Antibody binding to a Ktedonobacterales helix-turn-helix protein

This site poses a problem of mixed chemistry. A short helix exposes leucines and a tyrosine among serines and an aspartate, with basic residues nearby, so a binder has to cover greasy surface while finding partners for the polar groups it buries. The target is a helix-turn-helix domain-containing protein from Ktedonobacterales, and the binder is an antibody Fv. None of these antibodies has been made or assayed, and all structures and binding effects are predictions.

Target sequence: MSQRRSDVVLAPVMQSGDVPLLLLTITQAAQRLNVSRSLLYDLVLSGEMVSIKIKKARRIPVAELEAFIQKQLQGGKDDE

Starting antibody: VH: EVKLHQSGAELVNPGASVKISCKAPGYIFNFNRIEWVKQRPGHGLEWIGEILINSGKTNYNEKFKDKATFTADTSSNTAYMQLSSLTSDDSAVYYCAKDAQAYWGQGTTVTVSS VL: DIELTQSPSSMYASLGERVTITCKASQDVDYYLNWFQQKPGKSPKTLIYHTDELQDGVPSRFSGSGSGQDYSLIISSLEFEDMGIYYCLQLNKRPYTFGGGTKLELK

A model of the two together, with the target as the first chain:
């Protein structure tokens, strides 16, 4: 019997001006996961962490962090 | 200090195979991706490909798809690269690397006798 | 495959000199550009990842910049220990590819 873990929700990253961020820099995402920036960059390169580009800015949606955590709770293997 | 340890130098005959290991001591994280790189004097560096150790997923440079085979042993946190049907062109130093090349192995010299 | 062209292929520089090494990609690499140093008989040592992010333990005299197809590594004040060969590497599109290297020698 599998448990449902689809509702992992991270607290928003707050900036000056009190508007929660939806998109994170690589540094911010690494901080939220408590991992090194180089490991976060490696996750982006492997495709395990999806990013988007808005003009010149590379950003990681908070939803992708939530999805990544949920995938790790399911045992850390890719499903096929 | 994280260091990748590769297996020792190999002197092999043409047509043989060799298997190189790459071990990362003492990991906290499940997220291991190992890349492999070939270096020959006069030919620069070439990316051979990568393996995600936990899933076994691989991506090969097409140039090496019929030459190199990646495997891994998650219980020992070790990646392997097998090189098959060796020729003199395969004589090189082979490196493994981790975390987008934040860490490199010491290199494994393969010499194919002719 | 994305080709990386480094310039110069070799150079001489004096201690304390500002050194600039360039890497031109055959197509946009979107900031996925690393720099590493290799000394004779040694493993590569990554200096800069993602255009301008300094690797831990690397002296602050190293910096990187660039965008699109054009990237640079800068050593603000050359020290004796900086001699070696410098390479760029693109990580935007597989297969990942390397520049041809820049040999930096003391004048």
């Amino acid at each position: 019997m599998s448990q449902r873990r689809s509702d992992v929700v991270l607290a928003p990253v707050m900036q000056s001006g009190d508007v929660p961020l939806l998109l994170l820099t690589i540094t911010q995402a690494a901080q939220r996961l408590n991992v090194s920036r180089s490991l976060l960059y490696d996750l982006v390169l492997s495709g395990e962490m999806v990013s988007i580009k808005i003009k010149k800015a590379r950003r990681i949606p908070v939803a992708e962090l939530e999805a990544f955590i949920q995938k790790q709770l399911q045992g850390g293997k890719d499903d096929e | 200090e994280v260091k990748l340890h590769q297996s020792g130098a190999e002197l092999v005959n043409p047509g043989a195979s060799v298997k190189i290991s790459c071990k990362a001591p003492g990991y906290i994280f499940n997220f291991n991706r190992i890349e492999w790189v070939k270096q020959r004097p006069g030919h620069g560096l070439e990316w051979i490909g990568e393996i995600l150790i936990n899933s076994g997923k691989t991506n090969y440079n097409e140039k090496f798809k019929d030459k190199a085979t990646f495997t891994a042993d998650t219980s020992s946190n070790t990646a392997y690269m097998q090189l098959s049907s060796l020729t003199s062109d395969d004589s090189a130093v082979y490196y493994c690397a981790k975390d987008a090349q934040a860490y490199w192995g010491q290199g494994t010299t393969v010499t194919v006798s002719s | 495959d994305i080709e990386l062209t480094q310039s110069p292929s070799s150079m001489y520089a004096s201690l304390g000199e500002r050194v600039t090494i360039t890497c031109k990609a055959s197509q946009d690499v979107d900031y996925y550009l690393n720099w590493f140093q290799q000394k004779p008989g040694k493993s590569p040592k990554t200096l800069i990842y993602h255009t301008d992010e300094l690797q831990d333990g690397v002296p602050s005299r190293f910096s990187g910049s660039g965008s699109g197809q054009d990237y640079s590594l800068i050593i603000s004040s050359l020290e004796f220990e900086d001699m070696g060969i410098y390479y760029c590497l693109q990580l935007n599109k597989r297969p990942y590819t390397f520049g041809g290297g820049t040999k930096l020698e003391l004048k």

Numbering runs sequentially along each chain. Antibody residues are marked heavy-chain or light-chain, and all others belong to the target. Each variant is built on and compared with the incumbent, the best design so far.

The first variant replaces F with M at heavy-chain position 31, in CDR-H1, where the ring rests against L39, L43 and F68. Its predicted association with the target is on par with that of the starting design, which remains the incumbent. Methionine keeps L43 and F68, gives up L39 and reaches E48 and Q72, apparently trading one nonpolar fit for another of similar worth.

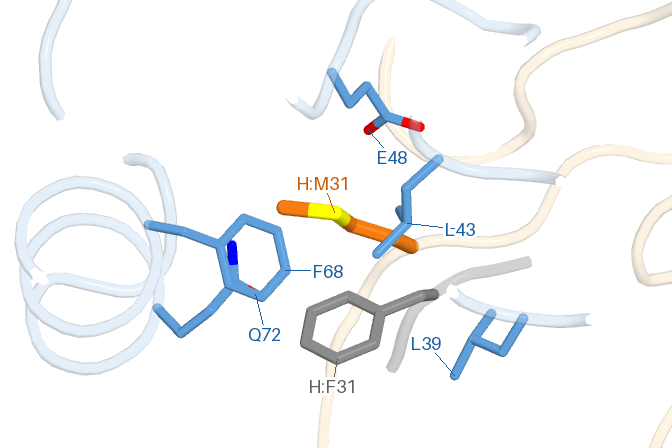
Heavy-chain F to M at position 31 near L39, L43 and F68, with the old side chain gray, the new one orange and target residues blue. Dashes in these pictures mark polar contacts in a single prediction; the text goes by what most predictions agree on, which may be fewer bonds.

The next combines N to H at heavy-chain position 54, S to N at heavy-chain position 55 and R to G at light-chain position 94. The two CDR-H2 residues have no lasting target contact, while light-chain R94, in CDR-L3, hydrogen bonds to the L45 backbone. The prediction: no change in binding, and the incumbent stays. None of the new residues engages the target, and heavy-chain A100 loses its backbone hydrogen bond to D42. Gains elsewhere, such as heavy-chain F29 reaching L33, may compensate.

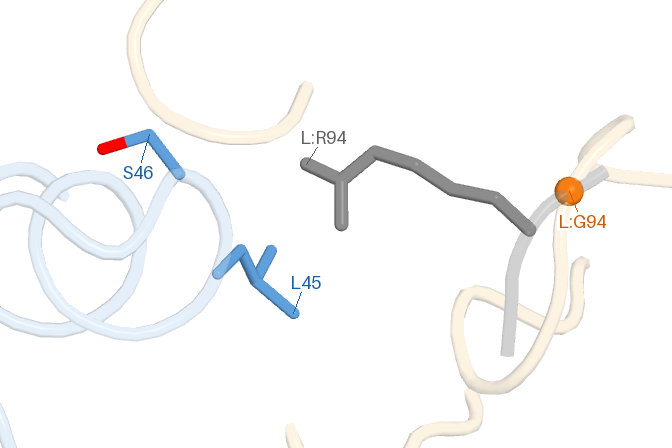
Light-chain R to G at position 94, with L45 and S46.

A to H at heavy-chain position 100 comes with Y to M at light-chain position 49. The CDR-H3 alanine lies against Y41 and D42 and bonds to D42 through its backbone, and the framework tyrosine touches S38 and Y41. The pair renders the binder less potent in the prediction and is dropped. No reliable bound arrangement emerges. Crowding around Y41 is plausible, but this variant cannot separate the two replacements.

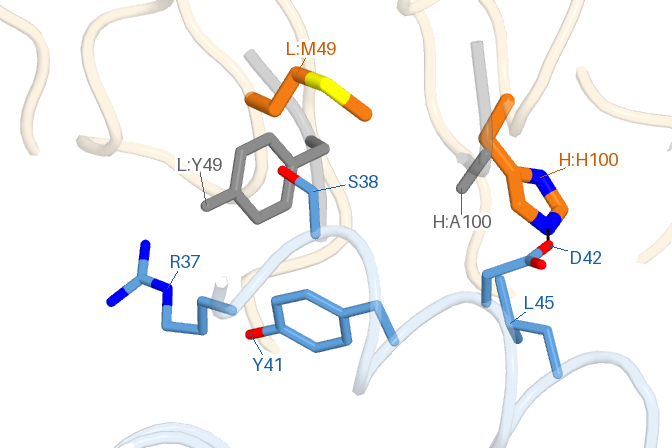
Heavy-chain A to H at position 100 and light-chain Y to M at position 49, around S38, Y41 and D42.

Heavy-chain F31, the ring against L39, L43 and F68, is next changed from F to Y. Of the two designs, the better predicted binder is the variant, which becomes the incumbent. Tyrosine leaves F68 but keeps the leucines, adds contact with E48, and hydrogen bonds to S46 and to D42, including its backbone. Heavy-chain N30 also bonds to the G75 backbone. The likely advantage is a hydroxyl that satisfies polar groups at the edge of a greasy patch, which neither phenylalanine nor methionine offers.

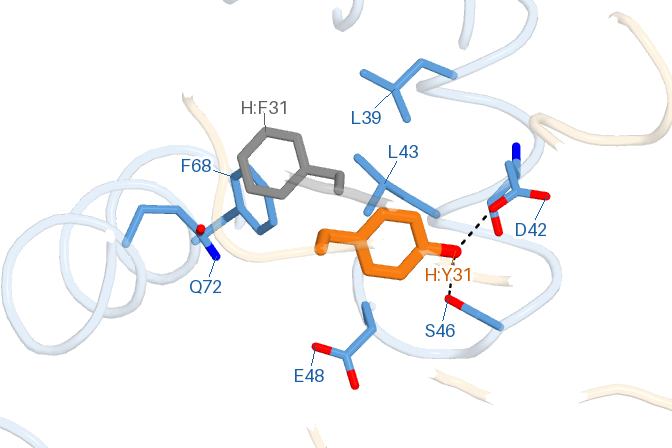
Heavy-chain F to Y at position 31, among L39, D42, L43, S46 and E48.

In CDR-H3, heavy-chain D99 touches S38 and L39, with its charge close to the like charge of D42. If D to E is introduced here, the computed verdict is improvement, and the replacement is carried forward. Glutamate keeps both contacts, hydrogen bonds to S36 and S38, and no longer crowds D42, although the heavy-chain N30 bond to G75 goes. The extra methylene probably moves the carboxylate away from repulsion and toward the serine hydroxyls.

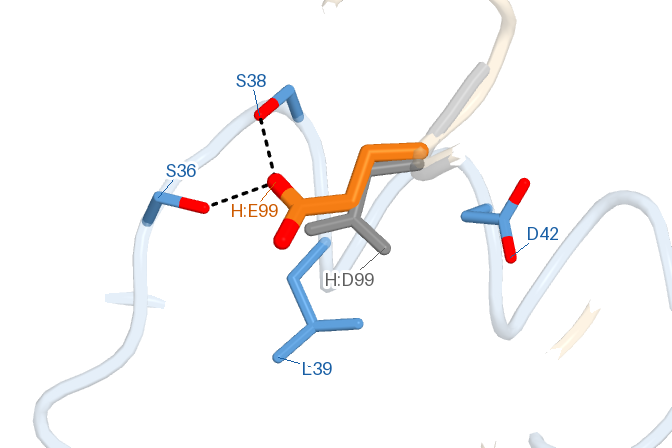
Heavy-chain D to E at position 99, with S36, S38, L39 and D42.

Two light-chain replacements follow, Y to F at position 32 and E to D at position 53. The CDR-L1 tyrosine touches Y41, L45 and R58 and hydrogen bonds to R58, while the CDR-L2 glutamate forms a salt bridge with R37. Predicted affinity stands above that of the incumbent, so both are kept. Phenylalanine sits against V44, L45 and R58, and aspartate retains the bridge while touching and hydrogen bonding to Y41. R58 finds new hydrogen bonds with light-chain H50 and the light-chain D30 backbone. A more nonpolar ring and a shorter acid may each fit better, but their shares are unknown.

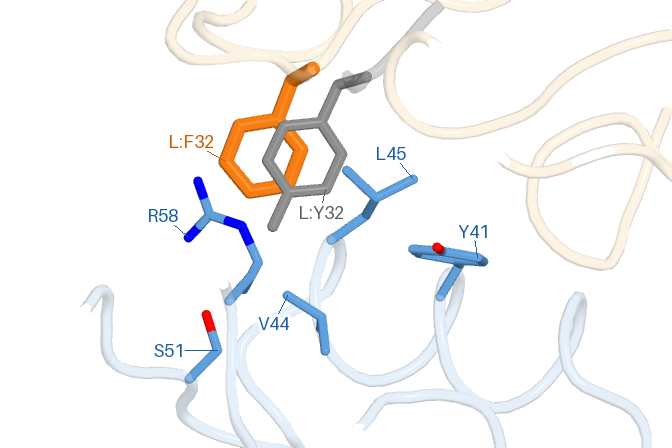
Light-chain Y to F at position 32, with Y41, V44, L45 and R58.

Light-chain Y31, in CDR-L1, now lies against K53 and K56. For the binder carrying Y to R there, modelled association matches that of the incumbent, which stays. Arginine finds no stable partner, unsurprisingly beside lysines. Light-chain H50 gains a hydrogen bond to Y41, while heavy-chain A100 eases away from Y41 and D42. The tyrosine's contacts seem to be worth little.

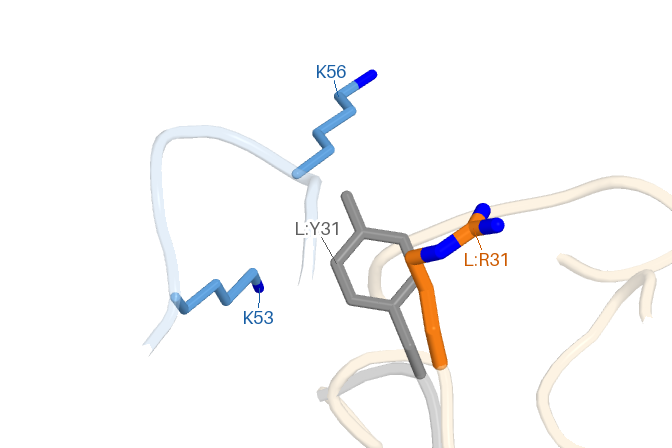
Light-chain Y to R at position 31, with K53 and K56.

Another variant has I to M at heavy-chain position 28, a CDR-H1 residue with no persistent target contact. The expected result: unchanged binding, so it is not adopted. Methionine makes no lasting contact either, suggesting that this position lies outside the working interface.

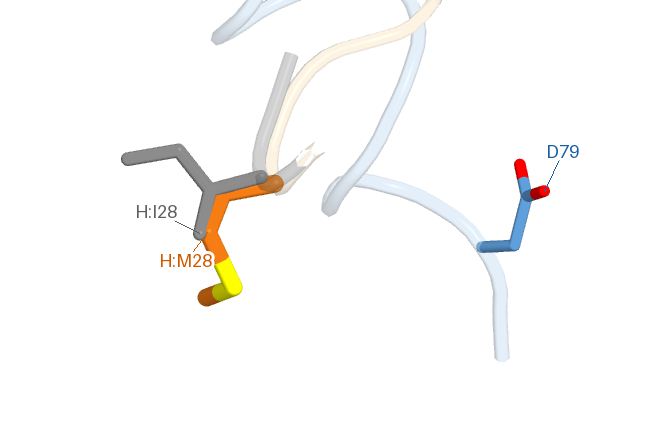
Heavy-chain I to M at position 28, with D79.

I to T at heavy-chain position 28 is then joined by Q to I at heavy-chain position 101 and R to L at light-chain position 94. Of the old residues, only the arginine holds the target, through the L45 backbone. The set leaves the binder neither more nor less potent in the model, and the incumbent stands. None of the new side chains settles on the target, though heavy-chain E99 gains a bond to the L39 backbone. The arginine's bond again looks dispensable.

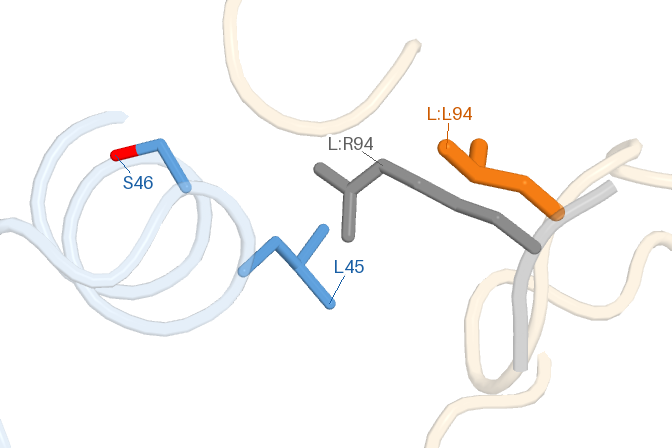
Light-chain R to L at position 94, with L45 and S46.

A to H at heavy-chain position 100 returns alone, replacing the small residue against Y41 and D42. Of the two, the incumbent is by far the better predicted binder and is retained. Histidine keeps those contacts and the backbone hydrogen bond, and even adds L45, so the contacts do not explain the loss. A ring may strain a space suited to a methyl group, which could also account for the earlier variant with this histidine.

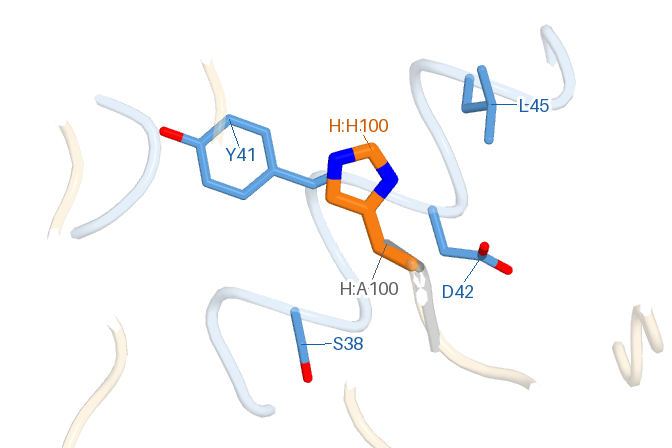
Heavy-chain A to H at position 100, with S38, Y41, D42 and L45.

Light-chain R94, bonded to the L45 backbone, is next changed from R to H. The computed verdict is no change, and arginine stays. Histidine has no enduring target contact, and with nothing else replaced, this is direct evidence that the bond adds little.

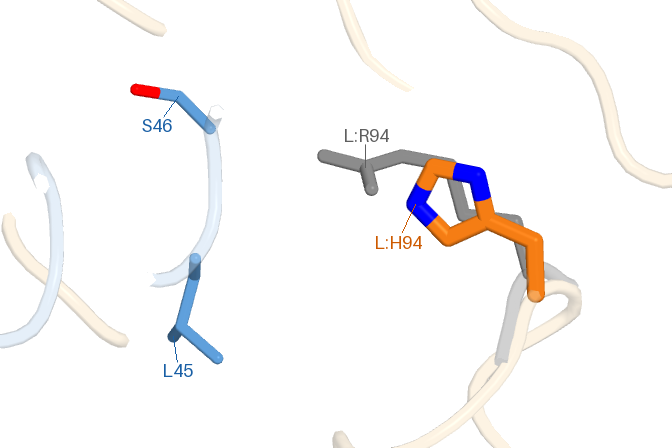
Light-chain R to H at position 94, with L45 and S46.

Three light-chain replacements are combined: Y to R at position 31, Y to L at position 49 and R to L at position 94. The old residues touch K53 and K56, S38 and Y41, and the L45 backbone, respectively. Predicted affinity stands above the incumbent's, and all three are carried forward. Leucine at light-chain position 49 keeps S38 and Y41, while the other two make no firm contact. Heavy-chain E99 bonds to the L39 backbone, and some light-chain contacts with V44 and R58 lapse. The framework leucine is a tempting explanation, since the other replacements appeared in neutral variants, but it is never tried alone and the contacts do not clearly explain the gain.

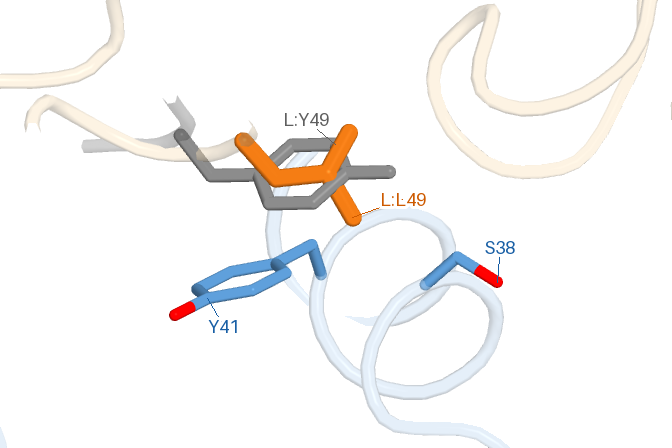
Light-chain Y to L at position 49, with S38 and Y41.

F to Y at heavy-chain position 29 accompanies D to T at light-chain position 30 and H to N at light-chain position 50. The phenylalanine nestles among V35, L39, F68 and Q72, the aspartate forms salt bridges with K53 and R58, and the histidine touches Y41. Predicted association is strongly disfavored relative to the incumbent, and the set is discarded. Tyrosine leaves the hydrophobic patch for G75 and G76, and threonine merely touches K53. Asparagine keeps Y41, but light-chain D53 loses it. Both the vacated patch and the lost salt bridges are plausible causes.

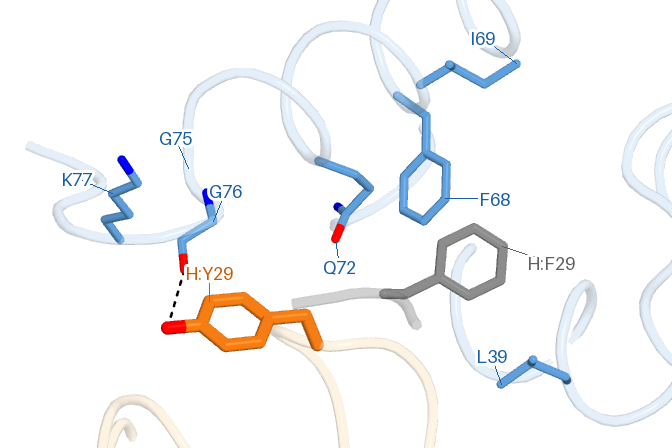
Heavy-chain F to Y at position 29, with L39, F68, Q72, G75 and G76.

The next variant has E to L at heavy-chain position 99, D to N at light-chain position 30 and L to E at light-chain position 91. These residues respectively bond to S36, S38 and the L39 backbone, pair with K53 and R58, and touch L45 from CDR-L3. The prediction: a much worse binder, so the incumbent holds. The model finds no dependable placement. Removing two well-paired acids and putting a charge against a leucine could each contribute.

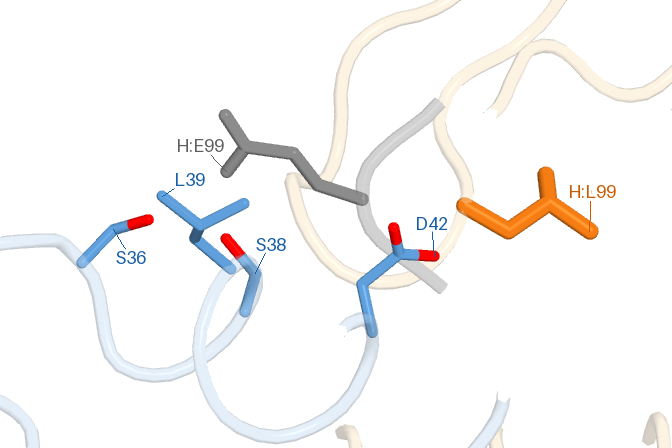
Heavy-chain E to L at position 99, overlaid on the earlier design's pose, with S36, S38, L39 and D42.

E to G at heavy-chain position 99 is paired with A to W at heavy-chain position 100, changing both the acid bonded to S36 and S38 and the alanine against Y41 and D42. This renders the binder far less potent in the prediction, and neither is kept. The bound geometry is uncertain. Glycine cannot supply the side-chain hydrogen bonds, and tryptophan is bulkier still than histidine, so either may be responsible.

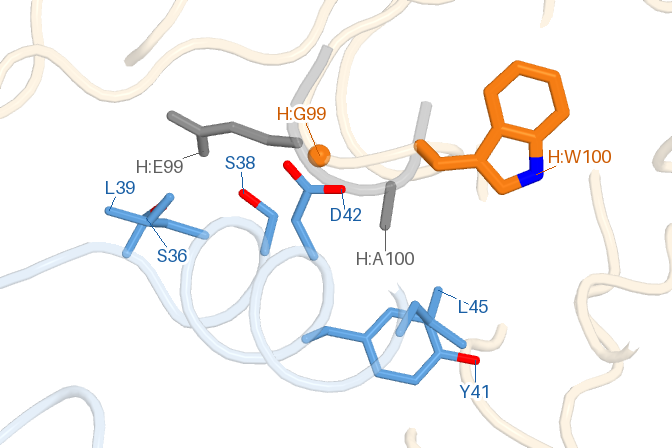
Heavy-chain E to G at position 99 and A to W at position 100, with S36, S38, Y41 and D42.

R to K at heavy-chain position 33 comes with Y to R at light-chain position 96. The CDR-H1 arginine forms a salt bridge with D42, and the CDR-L3 tyrosine only grazes L45. Neither design is the better predicted binder, so the incumbent remains. Lysine preserves the bridge, and the new arginine just brushes D42 and L45. Heavy-chain A100 loses Y41 and its bond to D42, while light-chain contacts with R58 increase. Either basic residue seems able to partner D42.

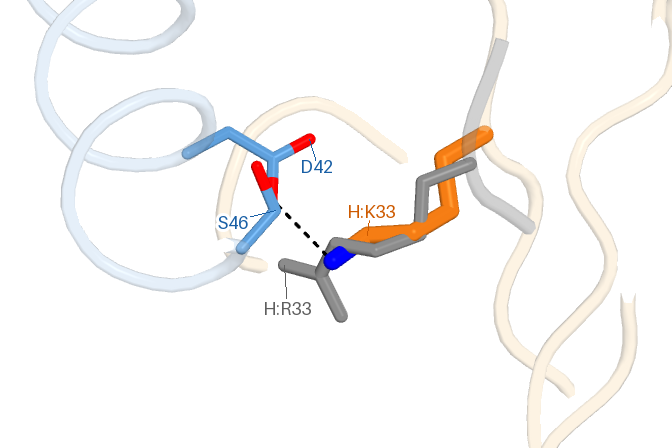
Heavy-chain R to K at position 33, with D42 and S46.

The best design overall carries heavy-chain Y31 and E99 with light-chain R31, F32, L49, D53 and L94. It is predicted to bind far better than the start, with moderate confidence in the modelled interface.

Final antibody: VH: EVKLHQSGAELVNPGASVKISCKAPGYIFNYNRIEWVKQRPGHGLEWIGEILINSGKTNYNEKFKDKATFTADTSSNTAYMQLSSLTSDDSAVYYCAKEAQAYWGQGTTVTVSS VL: DIELTQSPSSMYASLGERVTITCKASQDVDRFLNWFQQKPGKSPKTLILHTDDLQDGVPSRFSGSGSGQDYSLIISSLEFEDMGIYYCLQLNKLPYTFGGGTKLELK

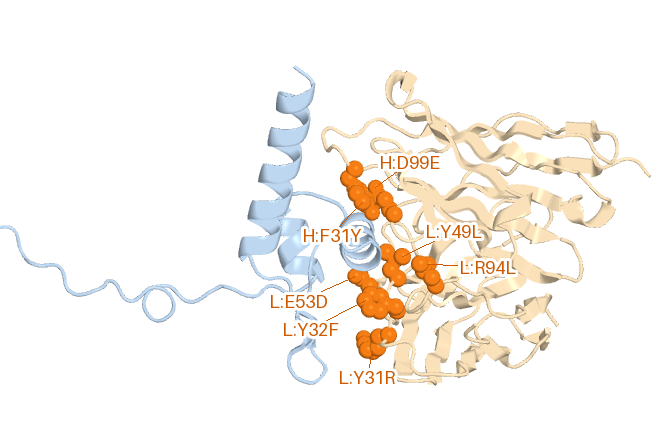
The whole final complex, with the target pale blue, the binder pale orange and side chains that differ from the start as orange spheres.

The predictions favor a binder that covers the helix from R37 to S46 and pairs its polar groups. The clearest preferences are heavy-chain Y31, spanning the leucines and bonding to D42 and S46, heavy-chain E99, reaching S36 and S38, and a small residue at heavy-chain position 100. With less direct evidence, they favor heavy-chain F29 in the V35, L39 and F68 patch, a base at heavy-chain position 33 for D42, nonpolar light-chain residues at positions 32, 49 and 91 around Y41 and L45, and light-chain aspartates at position 30 for K53 and R58 and at position 53 for R37.

Heavy-chain positions 28, 54, 55 and 101 and light-chain positions 31 and 94 appear tolerant. The predictions argue against bulk at heavy-chain position 100 and a short acid at heavy-chain position 99 next to D42. They also disfavor combinations that strip the paired acids, displace heavy-chain F29 or put charge against L45.